The target was a bacterial FMN-dependent NADH:quinone oxidoreductase.

Target sequence: MARLLYIESSPRKARSKSIEVSNAFLDAYKAANPDDEIVILDLWNMTLPEFDGYTIDAKYQVLHGQGFDDDQAKAWEAVVACCDAFKSADKYVISLPMWNFGVPYKLKHYIDVIAQPGQTFSFDPESGYSGLVTGRPAVVIYARGGSYGGEGSGMDHQKPYVEQMLGFFGFTDIQSVVIEPTLAAPQDVASTVLAAVEKSRSIAAKF

Starting minibinder sequence: MKEEVREKLYNLLGALSAAILWGERNFSEEEIRSFVESFIENEEGLTEEDKEEIREDAEKALRWLKRQR

Predicted structure:
């Protein structure tokens, strides 16, 4: 019995192509793995801890063992709780639209919260950084209005960023489903989505 | 030193290094050593050998940081 964490970062819900394809993935996954647990993390229907100057100060206070008040402890504990929830899964699915060539701010906020030393990555004075979330597969489902293959690939700050951060956390088994373009004639969009659904089902059957 | 103390130290050194490399704070070597001395002061049960080992690990991290530039 495995736990799959699905991180949903689009606010558009039923209108979202990334969510539509992800739902097809999850349905196929459930069919292949009926005893597995699926945990949905809807970034737009949760309160993420602020990672502001106050919380950053609390982080350093904890890290060097200096005393801090109860409010600082609570701020840092909220960050650690998010890290624990992320680390508790065996398999990961992340879906996102492209926002301004990058990722939705809620996903960036989530990444900033969970990218913490001793949680998702470690440090060794001799060799530097290494990821702690190892041996676990991930699928990332990307939607974008335009097409960012070929000559347009330099404009894509969505897929390279997400996969760089997952790599930093220790992921080496990352599969992607790219839904592009989603801004086109309805028949062309439908064909694009259908192809992504088929790829998602194929990945999910063996995930 | 105890493994849990080593883990705490490495988390501190990693956070400081990340701030310098990819963040908004440019800690000096003196500031990093000051964080390490505060860590030593706040951690209970350290032998003098433990303290020396902690300082040595901090100096290794500083050398690693220089190699990243």
């Amino acid at each position: 019995m495995a736990r799959l964490l699905y991180i949903e970062s689009s606010p558009r819900k039923a209108r979202s192509k990334s969510i539509e394809v992800s739902n097809a993935f999850l349905d196929a996954y459930k069919a292949a793995n009926p005893d597995d647990e699926i945990v949905i993390l809807d970034l737009w229907n949760m309160t993420l801890p602020e990672f502001d100057g106050y919380t950053i100060d609390a982080k350093y206070q904890v890290l060097h063992g200096q005393g801090f008040d109860d409010d600082q402890a609570k701020a840092w504990e909220a960050v650690v709780a998010c890290c624990d929830a992320f680390k508790s899964a065996d398999k990961y699915v992340i879906s996102l639209p492209m926002w301004n060539f990058g990722v939705p701010y809620k996903l960036k906020h989530y990444i900033d919260v969970i990218a913490q030393p001793g949680q998702t990555f470690s440090f060794d004075p001799e060799s530097g950084y290494s990821g702690l979330v190892t041996g676990r597969p991930a699928v990332v489902i990307y939607a974008r209005g335009g097409s960012y293959g070929g000559e347009g690939s330099g404009m894509d700050h969505q897929k390279p960023y997400v996969e760089q951060m997952l790599g930093f956390f220790g992921f080496t088994d990352i599969q992607s489903v790219v839904i592009e373009p989603t801004l086109a004639a309805p028949q062309d969009v439908a064909s694009t989505v259908l192809a992504a659904v088929e790829k998602s089902r194929s990945i999910a059957a063996k995930f | 030193m105890k493994e849990e103390v080593r883990e705490k130290l490495y988390n501190l050194l990693g956070a400081l290094s990340a701030a310098i490399l990819w963040g908004e704070r440019n800690f000096s070597e003196e500031e990093i050593r000051s964080f390490v001395e505060s860590f030593i002061e706040n951690e209970e049960g350290l032998t003098e050998e433990d303290k020396e080992e902690i300082r040595e690990d901090a100096e290794k991290a500083l050398r690693w940081l220089k190699r990243q530039r």

All structures and outcomes described here were predicted by computation, and none was measured in an experiment.

The first trial, K8L/N11L/A15M, ranked far worse than the starting design. All three changes lay in the binder's first helix. Leu8 found no lasting partner, and Leu11, lacking a polar side chain, gave up the hydrogen bond from Asn11 to the backbone of target Gly118. Met15 pressed against target Lys59, Leu63 and Pro117, but binder Leu16 came away from target Tyr60. The long methionine may have propped the helix off the surface.

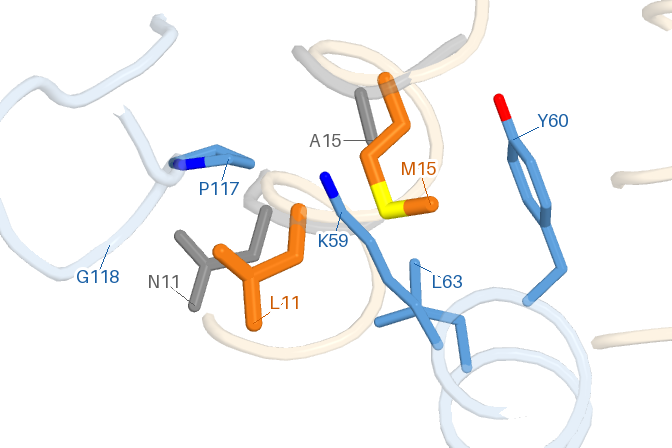
A15M and N11L are shown near target Lys59, Tyr60, Leu63, Pro117 and Gly118, with old side chains gray, new ones orange and target residues blue. In every panel, a dashed line is a polar contact in that particular model; only those that persist from model to model count as bonds in the text.

Next came L12Q/A15G/L16F, a poorer predicted binder. Leu12 had covered target Leu63 and His64, whereas the polar Gln12 kept only the histidine. Phe16 lay against that same histidine instead of target Tyr60, although the backbone of Gly15 made a hydrogen bond to the tyrosine. Thinner hydrophobic cover over this patch was a plausible cost.

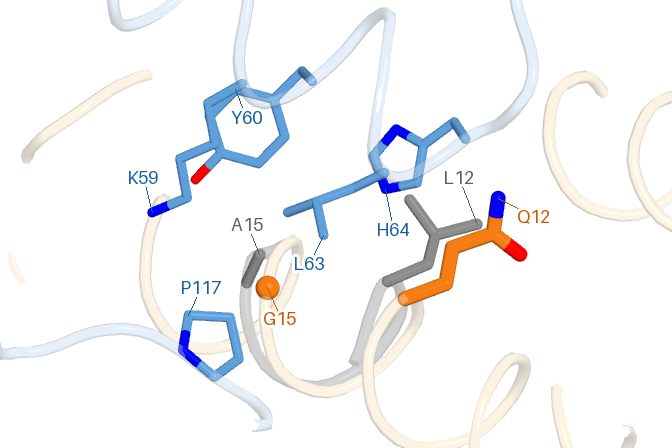
L12Q and A15G are shown with target Tyr60, Leu63, His64 and Pro117.

With L16I/E24I, predicted affinity decreased. Leu16 had rested on target Tyr60, and isoleucine, which branches closer to the backbone, only grazed the ring. In the loop after the first helix, Glu24 had brushed target Ile56, but Ile24 made no sustained contact. Greater hydrophobicity there bought no new packing.

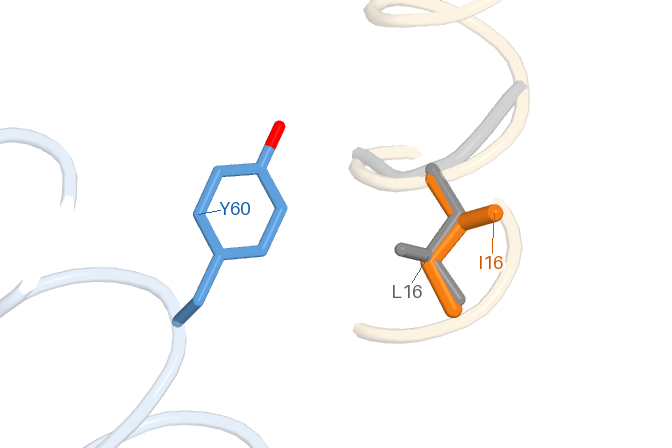
L16I is shown beside target Tyr60.

L16A/A18G/K60Y also scored below the parent sequence, which was still the starting design. Ala16 hardly reached target Tyr60, while Gly18 preserved the backbone hydrogen bond to target Tyr129. In the binder's third helix, Lys60 had lain along target Pro125 and formed a salt bridge with Glu126; the uncharged tyrosine replacing it kept just the proline contact. Either the lost packing or the lost charge pair could have mattered.

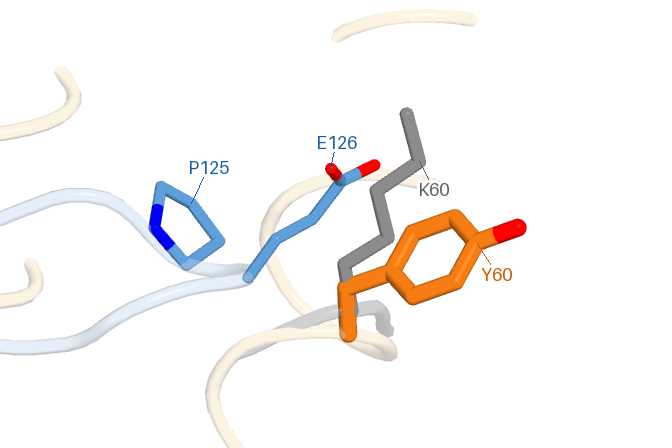
K60Y is shown with target Pro125 and Glu126.

G14M/A18I/K60F ranked about level with the parent sequence and was not carried forward. Gly14 and Ala18 had offered backbone hydrogen bonds to target Tyr129. Their larger replacements made side-chain contacts instead, Met14 with target Pro117, Ser122 and Phe123, and Ile18 with Pro117, Phe121, Phe123 and Tyr129. However, the binder shifted, its Tyr10 left target residues 123 to 125, and Phe60 lost the lysine's contacts. The gains and losses apparently cancelled.

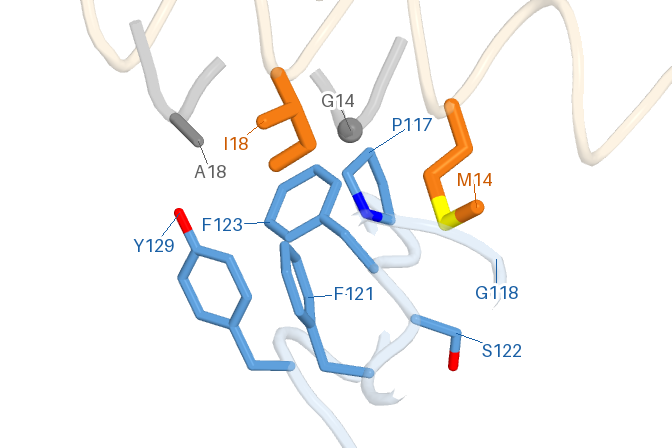
G14M and A18I are shown among target Pro117, Phe121, Ser122, Phe123 and Tyr129.

The trial of L12F/W22Y/F27V gave a design predicted to bind more weakly. Phe12 met target Leu63 and His64 much as leucine had. The broad ring of Trp22, though, had spanned target Tyr129 and Phe168, and the smaller Tyr22 merely skimmed Tyr129. In the binder's loop, Val27 lost the faint contact of Phe27 with target Tyr60. Shrinking those aromatic side chains offered a likely explanation.

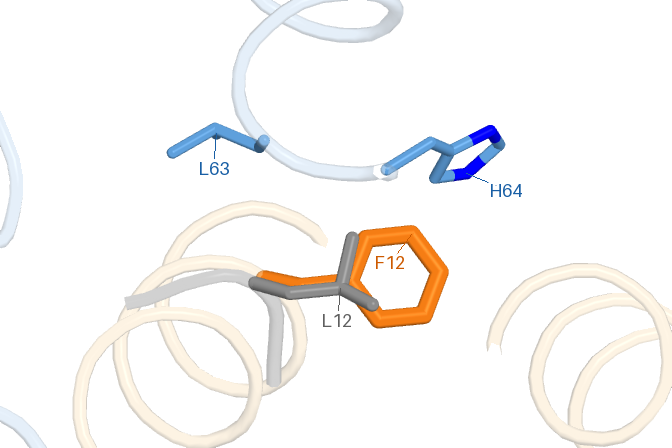
L12F is shown against target Leu63 and His64.

For S17V/N26D/F35Y, predicted affinity increased, and this design became the parent sequence. In the first helix, Ser17 had scarcely met target Phe123 and Tyr129, but valine nestled against both, as suits a nonpolar side chain beside aromatic rings. Tyr35, in the second helix, retained the phenylalanine's contacts with target Tyr60 and His64, and Asp26 stayed clear of the interface. Binder Glu24 also gained a salt bridge to target Lys59. Valine gave the most direct explanation, though it was never tested alone.

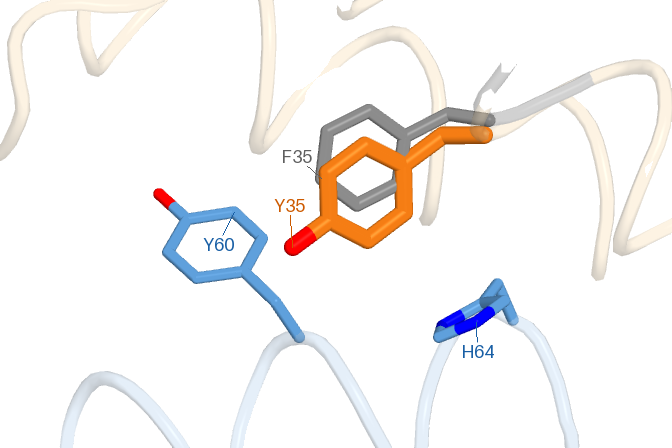
F35Y is shown with target Tyr60 and His64.

R25Q/Y35R left predicted affinity essentially unchanged, so the parent sequence stayed. Arg25 in the binder's loop had touched target Ile56 and Tyr60 and paired with target Asp57, all of which glutamine gave up. Arg35 held on to target His64 but not Tyr60. The contacts did not explain why these losses cost so little, but neither original residue appeared indispensable.

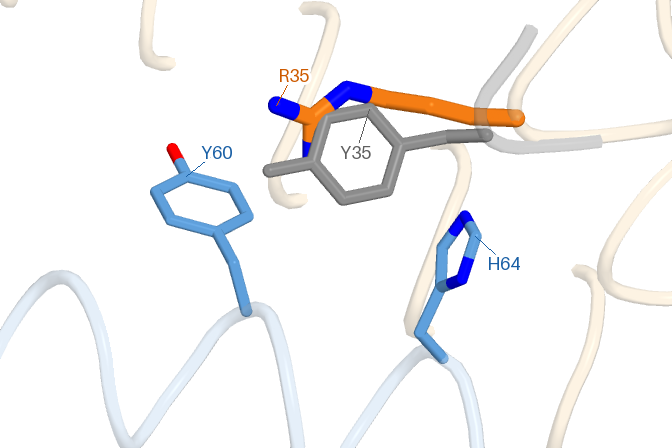
Y35R is shown next to target Tyr60 and His64.

A15L/S38N ranked worse. Leu15 kept a backbone hydrogen bond to target Tyr60, but its side chain lay on Leu63 and Pro117, where alanine had sat against the tyrosine. Binder Leu12 and Leu16 lost their hold on target His64 and Tyr60, respectively. In the second helix, Asn38 hydrogen-bonded to target His64, as serine had, but not to Gln66. As with methionine earlier, bulk at position 15 may have displaced its neighbours.

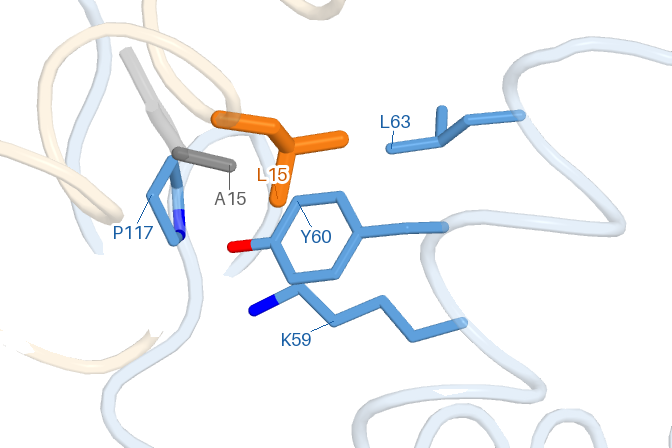
A15L is shown with target Lys59, Tyr60, Leu63 and Pro117.

E44P/K66E/Q68N scored above the parent sequence and replaced it. None of these positions engaged the target before or after, so direct contacts did not account for the result. Proline may have stiffened the loop at position 44, and the other changes altered the surface of the third helix. Elsewhere, binder Ala19 settled onto target Tyr60 and Tyr35 gained a hydrogen bond to that residue's backbone, while Asn11 traded its hydrogen bond to target Gly118 for simple packing.

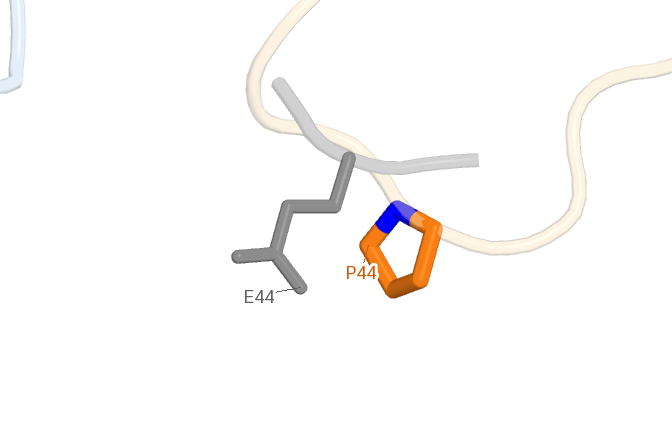
E44P is shown, with no target residue close enough to be drawn.

L21F/F27M/K60R was predicted to bind more weakly than this new parent sequence. Leu21 had been at the edge of target Tyr129, and phenylalanine made no stable contact there. Met27 lost the ring-to-ring contact of Phe27 with target Tyr60. Arg60 maintained the salt bridge to target Glu126 while moving its packing to Pro125. Since the charge pair survived, suspicion fell more on the hydrophobic changes.

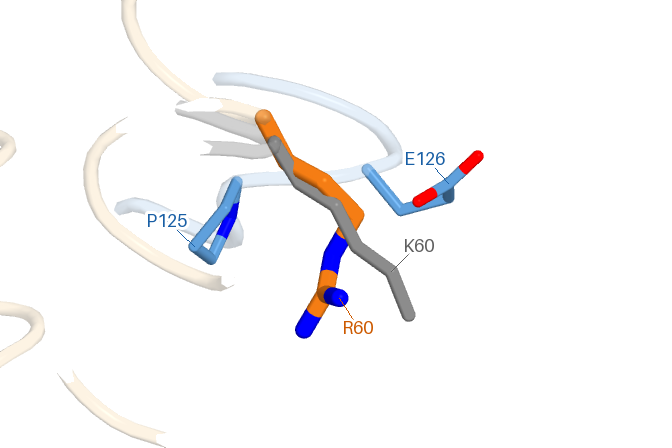
K60R is shown beside target Pro125 and Glu126.

L16Y/L21Y/S38L was a poorer predicted binder as well. Tyr16 kept the leucine's contact with target Tyr60 and added packing and a hydrogen bond to His64. But Tyr21 lost touch with target Tyr129, and Leu38 could not reproduce the hydrogen bond from Ser38 to the backbone of target His64. Binder Ala18 and Ala19 also lost packing against the target's tyrosines, suggesting that the larger side chains disturbed the seating of the helix.

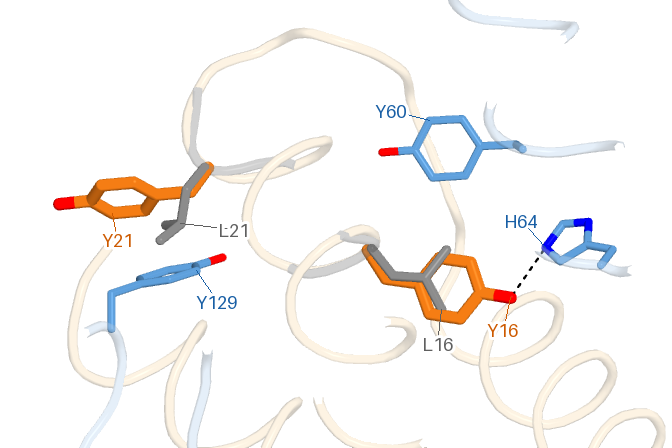
L16Y and L21Y are shown with target Tyr60, His64 and Tyr129.

The design carrying L12V/A15T was predicted to bind more tightly and became the parent sequence. Leu12 had by then only a glancing contact with target Leu63, whereas valine sat firmly against it. Ala15 had touched target Pro117 and made a backbone hydrogen bond to Tyr60; threonine fitted against both residues and Leu63 too. Binder Leu16 moved from target Tyr60 to Leu63. Compact, branched side chains seemed to fill this space without the crowding suspected for methionine or leucine at position 15.

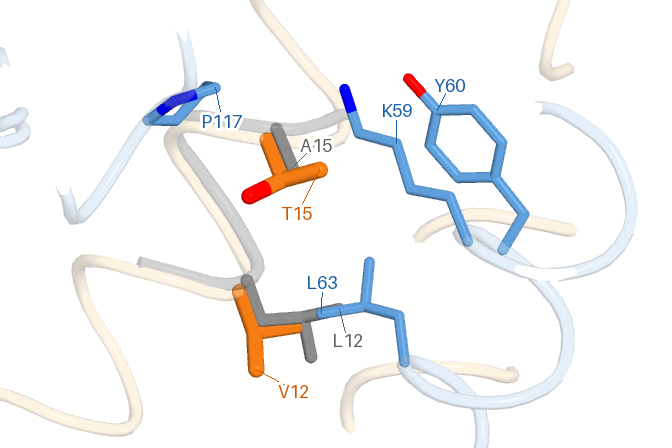
A15T and L12V are shown near target Tyr60, Leu63 and Pro117.

V12L/S34L/D57F scored below the parent sequence. The restored Leu12 still contacted target Leu63, and Leu34 in the second helix remained as marginal to target His64 as serine had been. In the third helix, Phe57 lay against target Pro125, which aspartate had only brushed. The contacts gave no clear reason for the decline, though partly exposed hydrophobic side chains may have been unfavorable.

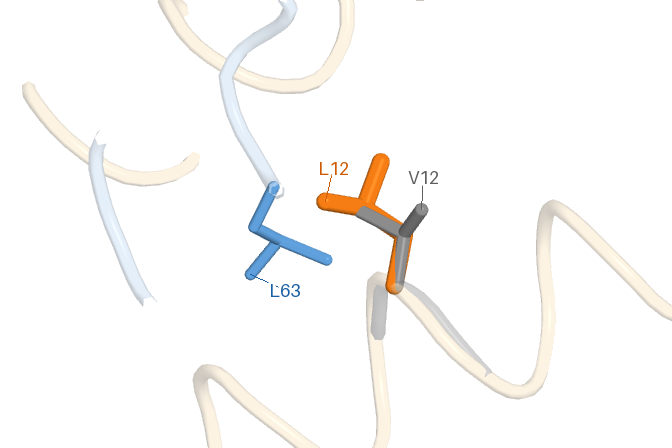
V12L is shown beside target Leu63.

With F27R/Y35G/R67K, predicted affinity decreased sharply. Arg27 lost the phenylalanine's contact with target Tyr60. Gly35 gave up the tyrosine's packing against target Leu63 and His64 and its hydrogen bond to the Tyr60 backbone, while Lys67 lost only a weak approach to target Glu126. Because arginine had been tolerated at position 35, the trouble there probably lay in having no side chain at all, which can also destabilize a helix.

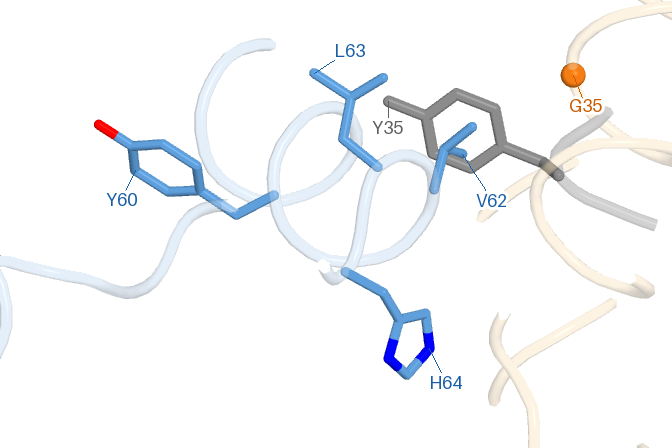
Y35G is shown with target Tyr60, Val62, Leu63 and His64.

The best design overall therefore combined S17V/N26D/F35Y, E44P/K66E/Q68N and L12V/A15T. It ranked far better than the starting design, and its interface was predicted with confidence.

Final sequence: MKEEVREKLYNVLGTLVAAILWGERDFSEEEIRSYVESFIENEPGLTEEDKEEIREDAEKALRWLERNR

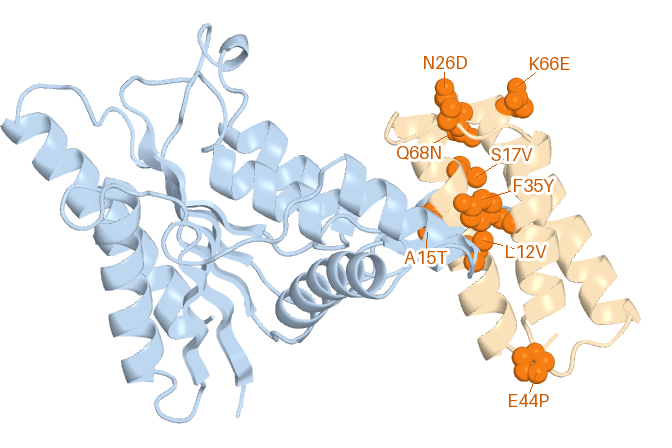
The final complex is shown with the target pale blue, the binder pale orange and the side chains that differ from the start as orange spheres.

Taken together, the predictions favored a binder whose first helix bridged two largely nonpolar patches. Around target Tyr60, Leu63, His64 and Pro117, they preferred compact Val12 and Thr15 alongside Leu16, with the ring of Phe27 and a substantial side chain such as Tyr35 in support. On target Phe121, Phe123, Tyr129 and Phe168, the favored design placed Tyr10, Leu13, Val17 and the broad rings of Trp22 and Trp64. Small Gly14 and Ala18 allowed backbone hydrogen bonds to target Tyr129, although larger residues there were tolerated in a shifted pose.

The favored polar contacts joined binder Glu24 to target Lys59, binder Ser38 to the backbone of target His64, and binder Lys60 to target Glu126, though none was shown to be essential. The predictions disfavored designs with bulky residues at position 15, aromatics at 21, glycine at 35, or replacements for Leu16, Trp22 or Phe27. Since the changes always came in groups, these remained inferences, but a close fit generally fared better than added hydrophobic bulk.